The target was a MarR family transcriptional regulator from Nocardia.

Target sequence: MRVSAERDELVQRMMVLGREMSTVAVMHHAAVGERLGISAAEGKTLELLQRLGPLTPGELAKSCGLAANTTTYLVARLEKKGYIRRSPHPHDSRKVLLEVDPATWAAGTEFYVDFSAKMQRLLAGYTPDQLRLLLHFSEEVIRINEEAIADLAEG

Starting minibinder sequence: MTLEELEERVRELVDKYFGDNLTEEEVEQIVEIVKETAKAARDGNKKELREKLVELVKFAFEHLGRGSKADQFLHDIINLIGYYVYTERESS

Here is the predicted structure of the unmutated complex.
Amino acid sequence: MRVSAERDELVQRMMVLGREMSTVAVMHHAAVGERLGISAAEGKTLELLQRLGPLTPGELAKSCGLAANTTTYLVARLEKKGYIRRSPHPHDSRKVLLEVDPATWAAGTEFYVDFSAKMQRLLAGYTPDQLRLLLHFSEEVIRINEEAIADLAEG
Amino acid sequence: MTLEELEERVRELVDKYFGDNLTEEEVEQIVEIVKETAKAARDGNKKELREKLVELVKFAFEHLGRGSKADQFLHDIINLIGYYVYTERESS
Repeated sequence: MRVSAERDELVQRMMVLGREMSTVAVMHHAAVGERLGISAAEGKTLELLQRLGPLTPGELAKSCGLAANTTTYLVARLEKKGYIRRSPHPHDSRKVLLEVDPATWAAGTEFYVDFSAKMQRLLAGYTPDQLRLLLHFSEEVIRINEEAIADLAEG
Repeated sequence: MTLEELEERVRELVDKYFGDNLTEEEVEQIVEIVKETAKAARDGNKKELREKLVELVKFAFEHLGRGSKADQFLHDIINLIGYYVYTERESS
């Protein structure tokens, strides 16, 4: 009845906001990338190296889902910009590892310190029970997206 | 949150990520680096913040290696600094 119509309206608003939040998050990371002079693809490459650690070019290509020649191009651009460096592979002197330069990590992170403070202020406005609800919702949304990505890779 | 309370939480994170793999001198080193980073962030000193973040990252890479462990430690530290800055703004 009226409760059902209100619930439908709230659900529809949440679906719209979820899409908008995703768009704005992408735009935020792109804006940081522009301050660093890097493309979205270069930014993804750096994020993977930061999170996964030193990778060979082949491992990086697999992690990015990119062709080898595309990965070579991105690596060359990032290396020219000073954002990644090569180091000898510990177990095969013919191989190299690609890794993020510490100053690059620091420069990217600098733009997120003030943002983190603002997010902390926002979260302080919620009770523990409300935070538990937000955590549950967020974890489920992540899981749904991961499942959708996996389904598309299979099909 | 005071700097003393921040230091206590930093020591907890250091213990979580490094365990017994740091000397007492290295523990004091990373605690001081984080405190200086937090003060630079609090004060809006962008040059000092950048310099201390480089020191922080170099320490993490040296003692945790480059990869997910160092990345998670660094993110936890940045979020802790964000909390410190937030509480300092609310108290002024």

All structures and binding outcomes described here were predicted computationally, and none has been measured.

## Design 1: Ala41Phe and Asp71Thr

With Ala41Phe and Asp71Thr, the binder was predicted to bind the target far worse. Ala41, in binder helix 2, had only grazed target Val113, while Asp71, in helix 4, had rested against target Arg51. The variant could not be placed reliably on the target, so its contacts were unknown. A phenyl ring may have been too large for the space around position 41, but the two substitutions were not tested separately. The starting sequence remained the working design.

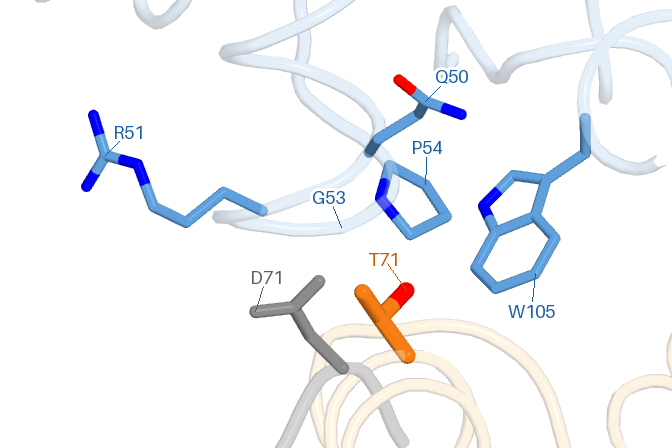
Binder substitution Asp71Thr, with the old side chain in gray, the new one in orange, and target Gln50, Arg51, Gly53, Pro54 and Trp105 in blue. In every panel, a dashed line is a polar contact in that particular model; the discussion ignores those that don't recur across predictions.

## Design 2: Val57Leu and Tyr86Val

The complex with the Val57Leu and Tyr86Val variant was modelled as about as tight as that of the working design. In binder helix 3, Leu57 lay against target Pro102 and Trp105, as valine had. In helix 4, the smaller Val86 still met target Gln120 and Arg121 but no longer reached Ala117 or Ala124. Other helix 3 contacts were both gained and lost, possibly offsetting each other. Neither substitution was kept.

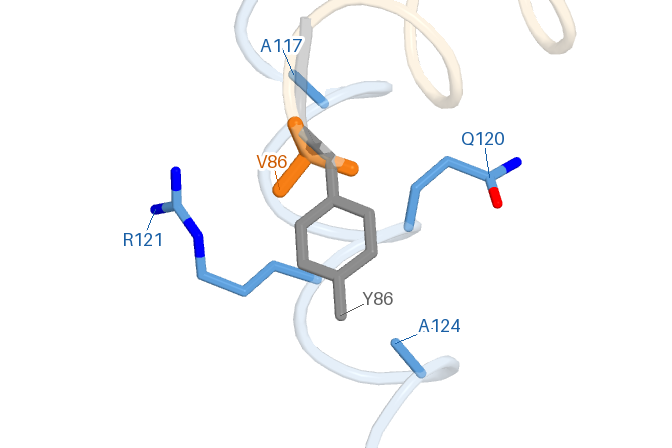
Binder substitution Tyr86Val with target Ala117, Gln120, Arg121 and Ala124.

## Design 3: Arg66Tyr and Asp71Glu

Predicted affinity for the Arg66Tyr and Asp71Glu variant went down. Arg66, in a binder loop, had touched target Pro54 and formed a salt bridge with Glu99, while lying near the like charge of target Arg85. Tyr66 lay against target Gly53, Pro54 and Glu99 with neither charge interaction. In helix 4, Glu71 made only marginal contact with target Arg51, where aspartate had packed. Either change could have caused the decline, and both were discarded.

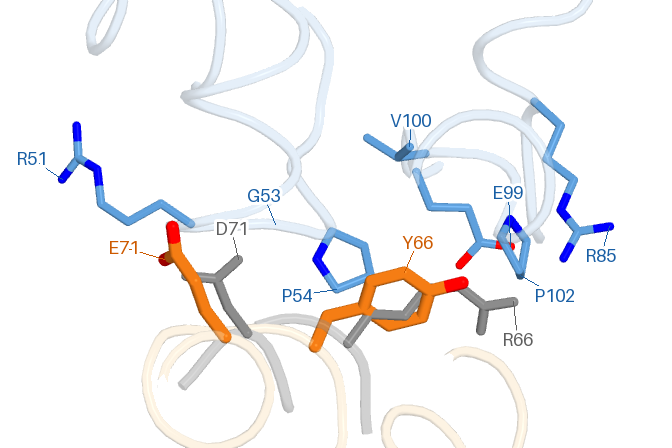
Binder substitutions Arg66Tyr and Asp71Glu with target residues including Arg51, Gly53, Pro54, Arg85 and Glu99.

## Design 4: Val85Trp and Glu90Tyr

Val85Trp and Glu90Tyr, both in binder helix 4, were together expected to weaken the complex. Trp85 extended the valine's contact with target Ala117 to Val113 and Asp114. Tyr90 leaned on target Arg121 but could not preserve the glutamate's salt bridge to it, and binder Asp71 lost its packing against target Arg51. The added aromatic surface apparently did not make up for these losses, or was itself a poor fit. The working design was unchanged.

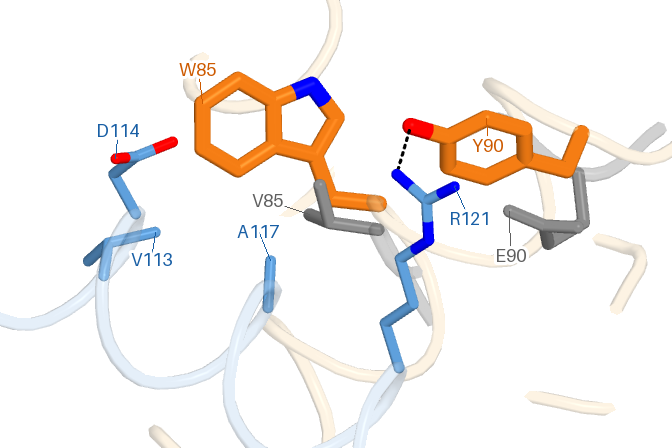
Binder substitutions Val85Trp and Glu90Tyr with target Val113, Asp114, Ala117 and Arg121.

## Design 5: Glu28Gln and Arg66Ser

For Glu28Gln with Arg66Ser, the prediction was improved binding relative to the working design. Position 28, in binder helix 2, had no persistent target contact before or after. In the loop, Ser66 replaced the salt bridge to target Glu99 with a hydrogen bond, gave up the contact with Pro54, and removed the positive charge near Arg85. Elsewhere, binder His75 came against target Trp105, and binder Ser68 lost its backbone hydrogen bond to target Arg51.

Tyrosine had also removed the charge at position 66, so serine's advantage may have lain in doing so while keeping a polar bond to Glu99. A contribution from Glu28Gln could not be excluded. Both substitutions entered the working design.

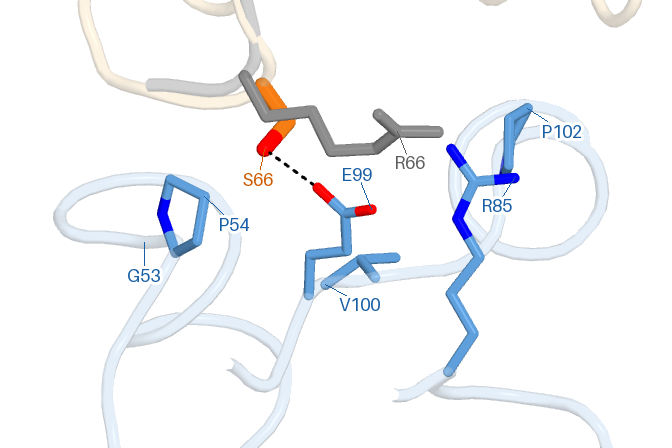
Binder substitution Arg66Ser with target residues including Pro54, Arg85 and Glu99.

## Design 6: His75Gly

When His75Gly was made, the binder was predicted to bind better. The histidine, in helix 4, had lain against target Trp105. Glycine made no lasting target contact, but binder Asp71, one helical turn away, now packed against that tryptophan. Glycine usually destabilizes a helix, so the gain suggested that removing the imidazole let this segment settle more comfortably around the indole ring. His75Gly was carried forward.

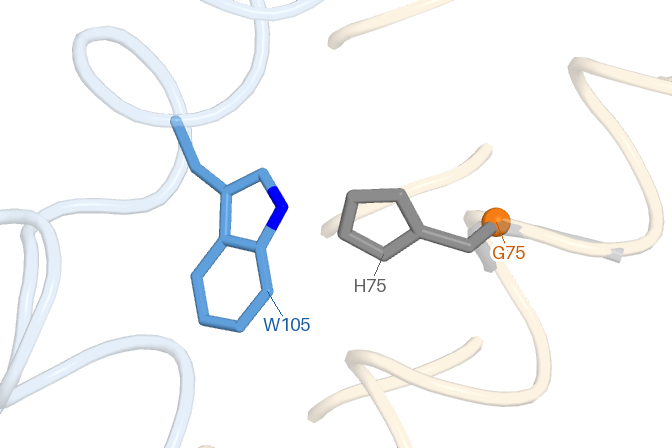
Binder substitution His75Gly with target Trp105.

## Design 7: Lys46Val and Phe61Met

The Lys46Val and Phe61Met variant was computed to bind about as tightly as the working design. Both positions lay in binder helix 3. Residue 46 only brushed target Glu110 as either lysine or valine, and Met61 retained the phenylalanine's contacts with target Pro102 and Trp105. Binder Tyr86 lost contact with target Ala117. A flexible nonpolar side chain seemed able to stand in for the ring at position 61, but the pair was not adopted.

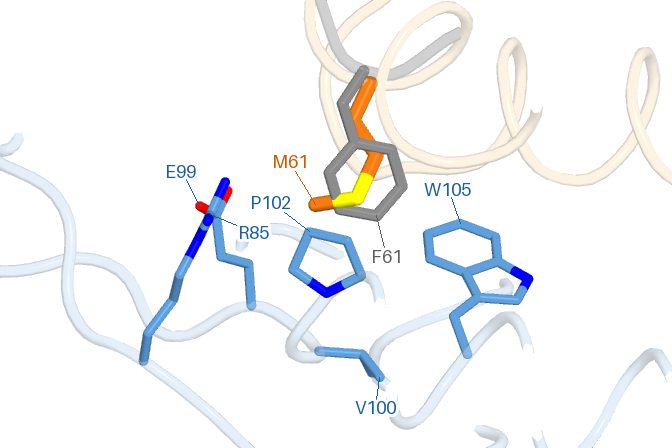
Binder substitution Phe61Met with target Arg85, Glu99, Val100, Pro102 and Trp105.

## Design 8: Leu74Ile

Predicted affinity for the Leu74Ile variant went up. This helix 4 residue sat against target Trp105 in both forms, and the only other change was the loss of contact between binder Tyr86 and target Ala117. The contacts therefore did not explain the gain, although isoleucine's different branching may have fitted the indole better. Leu74Ile joined the working design.

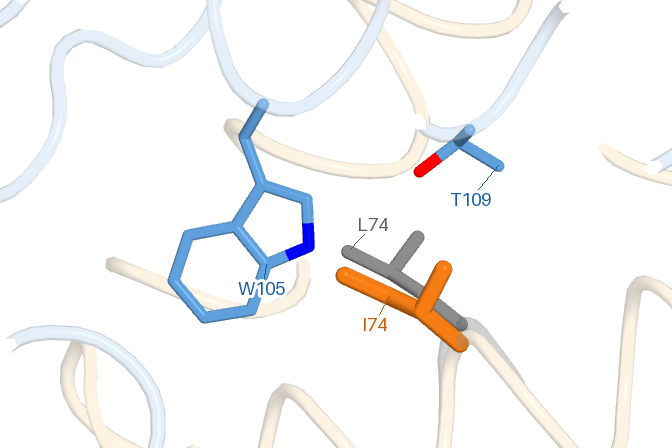
Binder substitution Leu74Ile with target Trp105 and Thr109.

## Design 9: Lys58Glu

Lys58Glu was expected to leave the strength of the complex about the same. Lysine and glutamate both rested on target Pro102 from binder helix 3. Tolerance of the charge reversal suggested that this contact relied on the aliphatic part of the side chain more than on its charged tip. The working design kept Lys58.

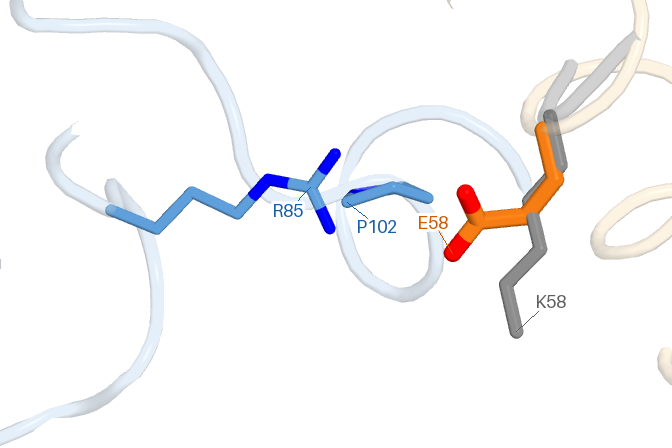
Binder substitution Lys58Glu with target Arg85 and Pro102.

## Design 10: Ser68Leu

For Ser68Leu, computed binding was essentially unchanged. Ser68, early in binder helix 4, had made glancing contact with target Gln50 and Arg51. Leucine also reached target Gly53, but all of its contacts stayed slight, so the larger side chain probably buried little additional surface. It was not retained.

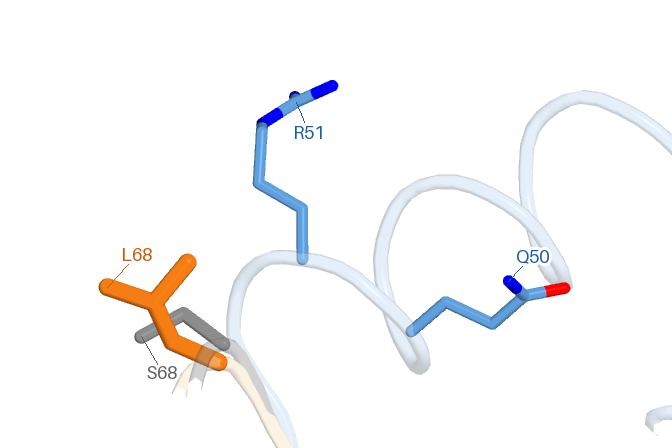
Binder substitution Ser68Leu with target Gln50 and Arg51.

## Design 11: Phe61Met and Asp71Lys

With Phe61Met and Asp71Lys, the binder was predicted to bind the target better. In helix 3, Met61 preserved the contacts with target Pro102 and Trp105 and exchanged Val100 for Glu99. In helix 4, Lys71 stayed against target Trp105 and also reached Gln50. Binder Leu53 lost contact with target Ala106.

Lysine's long aliphatic stem is well suited to lying along an aromatic ring, and Phe61Met had brought no predicted gain in design 7. This pointed tentatively to Lys71, but the earlier design differed at other positions, so neither substitution was isolated. Both were carried forward.

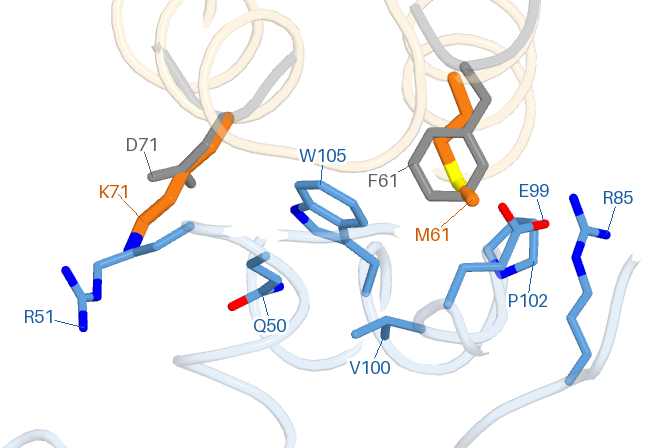
Binder substitutions Phe61Met and Asp71Lys with target residues including Gln50, Glu99, Val100, Pro102 and Trp105.

## Design 12: Tyr83Leu

The modelled complex with the Tyr83Leu variant was about as tight as that of the working design. Leucine, like tyrosine, met target Gln120 from binder helix 4, while binder Arg50 no longer packed against target Glu110. Neither the ring nor the hydroxyl appeared necessary at position 83. The substitution was set aside.

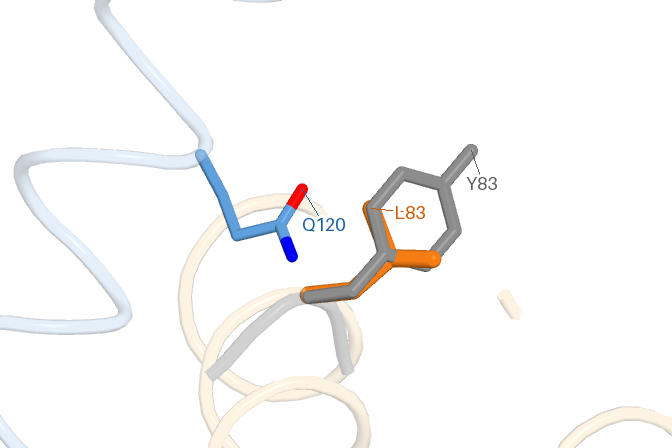
Binder substitution Tyr83Leu with target Gln120.

## Design 13: Lys58Glu and Ser68Leu

Predicted affinity for the variant combining Lys58Glu and Ser68Leu stayed about the same. Binder Glu58 maintained the contact with target Pro102. In the working design, Ser68 by now formed backbone-to-backbone hydrogen bonds with target Gln50 and Arg51 and lay against Arg51, and Leu68 did likewise. Bonding through the main chain would account for the indifference to the side chain. Neither substitution was kept.

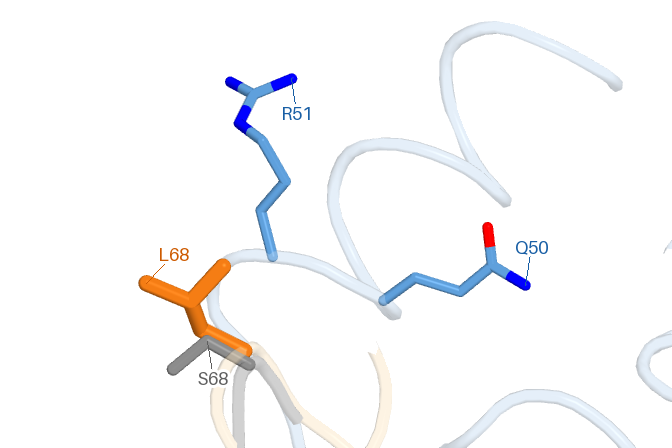
Binder substitution Ser68Leu beside target Gln50 and Arg51.

## Design 14: Gly82Val

Gly82Val was expected to weaken the complex greatly. Gly82, in binder helix 4, had lightly touched target Val113, Ser116, Ala117 and Gln120, whereas valine pressed against Val113, Ser116 and Gln120.

The changes spread well beyond this site. Binder Met61 and Ser66 lost their packing against target Glu99, binder Ser68 lost its backbone hydrogen bond to target Gln50, and binder Arg89 came near the like charge of target Arg121. Binder Lys71 did gain a hydrogen bond to the backbone of target Gly53. Glycine probably allowed the helices to approach closely, with the branched valine acting as a wedge that shifted the binder. The working design kept Gly82.

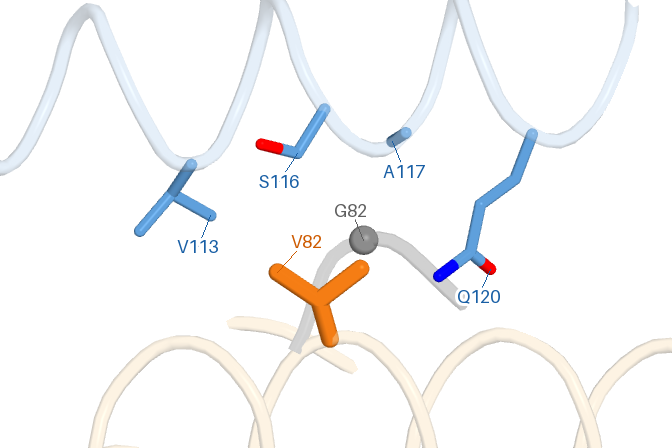
Binder substitution Gly82Val with target Val113, Ser116, Ala117 and Gln120.

## Design 15: Tyr83Leu and Ser92Gln

For Tyr83Leu with Ser92Gln, the prediction was little change in binding. Binder Leu83 again preserved the contact with target Gln120, and residue 92, at the binder's C terminus, had no consistent target contact in either form. Binder Tyr86 regained its contact with target Ala117 without evident benefit. The pair was not adopted.

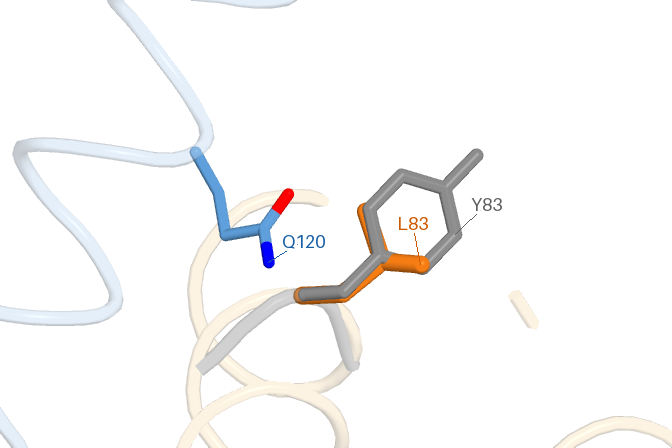
Binder substitution Tyr83Leu beside target Gln120.

## Design 16: Gly44Glu

When Gly44Glu was made, the binder was predicted to bind about equally well. Neither glycine nor glutamate engaged the target from this loop position, which probably explained the tolerance. The contact between binder Tyr86 and target Ala117 reappeared here too. The substitution was not retained.

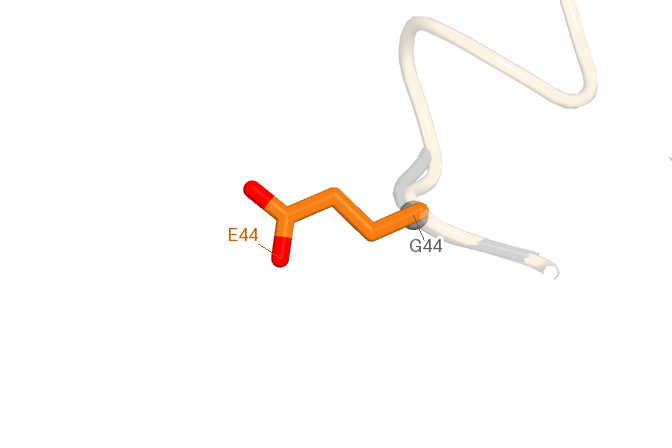
Close-up of binder substitution Gly44Glu.

## The final design and the target's preferences

Design 11 was the best overall and was predicted to bind far better than the starting sequence, with a confidently modelled interface. It carried Glu28Gln, Phe61Met, Arg66Ser, Asp71Lys, Leu74Ile and His75Gly.

Final sequence: MTLEELEERVRELVDKYFGDNLTEEEVQQIVEIVKETAKAARDGNKKELREKLVELVKFAMEHLGSGSKAKQFIGDIINLIGYYVYTERESS

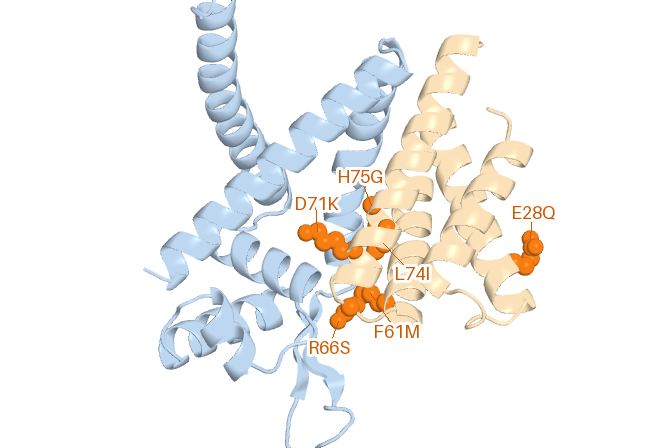
The final complex, with the target in pale blue, the binder in pale orange, and side chains that differ from the start as orange spheres.

The predictions favored a binder whose helices 3 and 4 wrapped aliphatic surface around target Pro102 and Trp105. Binder Val57, Met61, Ile74 and Lys71 supplied this packing. Isoleucine at 74 and glycine in place of histidine at 75 were each favored on their own. Methionine at 61, lysine at 71 and a small hydrogen-bonding serine at 66, facing target Glu99, were favored only within paired substitutions.

Further along helix 4, binder Ile78 provided nonpolar contact with target Thr109 and Val113, binder Val85 met target Ala117, and binder Tyr86 covered target Gln120, Arg121 and Ala124. Polar contacts included salt bridges from binder Arg50 and Arg89 to target Glu110 and Asp114, respectively, and a hydrogen bond from binder Asn79 to target Ser116, although these polar residues were never varied. Binder position 68 bonded to target Gln50 and Arg51 through its backbone and, like positions 44, 58 and 83, tolerated the replacement tried.

The clearest feature to avoid was bulk at binder position 82, where the predictions strongly favored glycine over valine. They also disfavored Phe41 with Thr71, Tyr66 with Glu71, and Trp85 with Tyr90 in the binder, each a pair that introduced a large aromatic residue. Overall, they favored a well-shaped fit around target Trp105 and room for helix 4 to lie close to the target.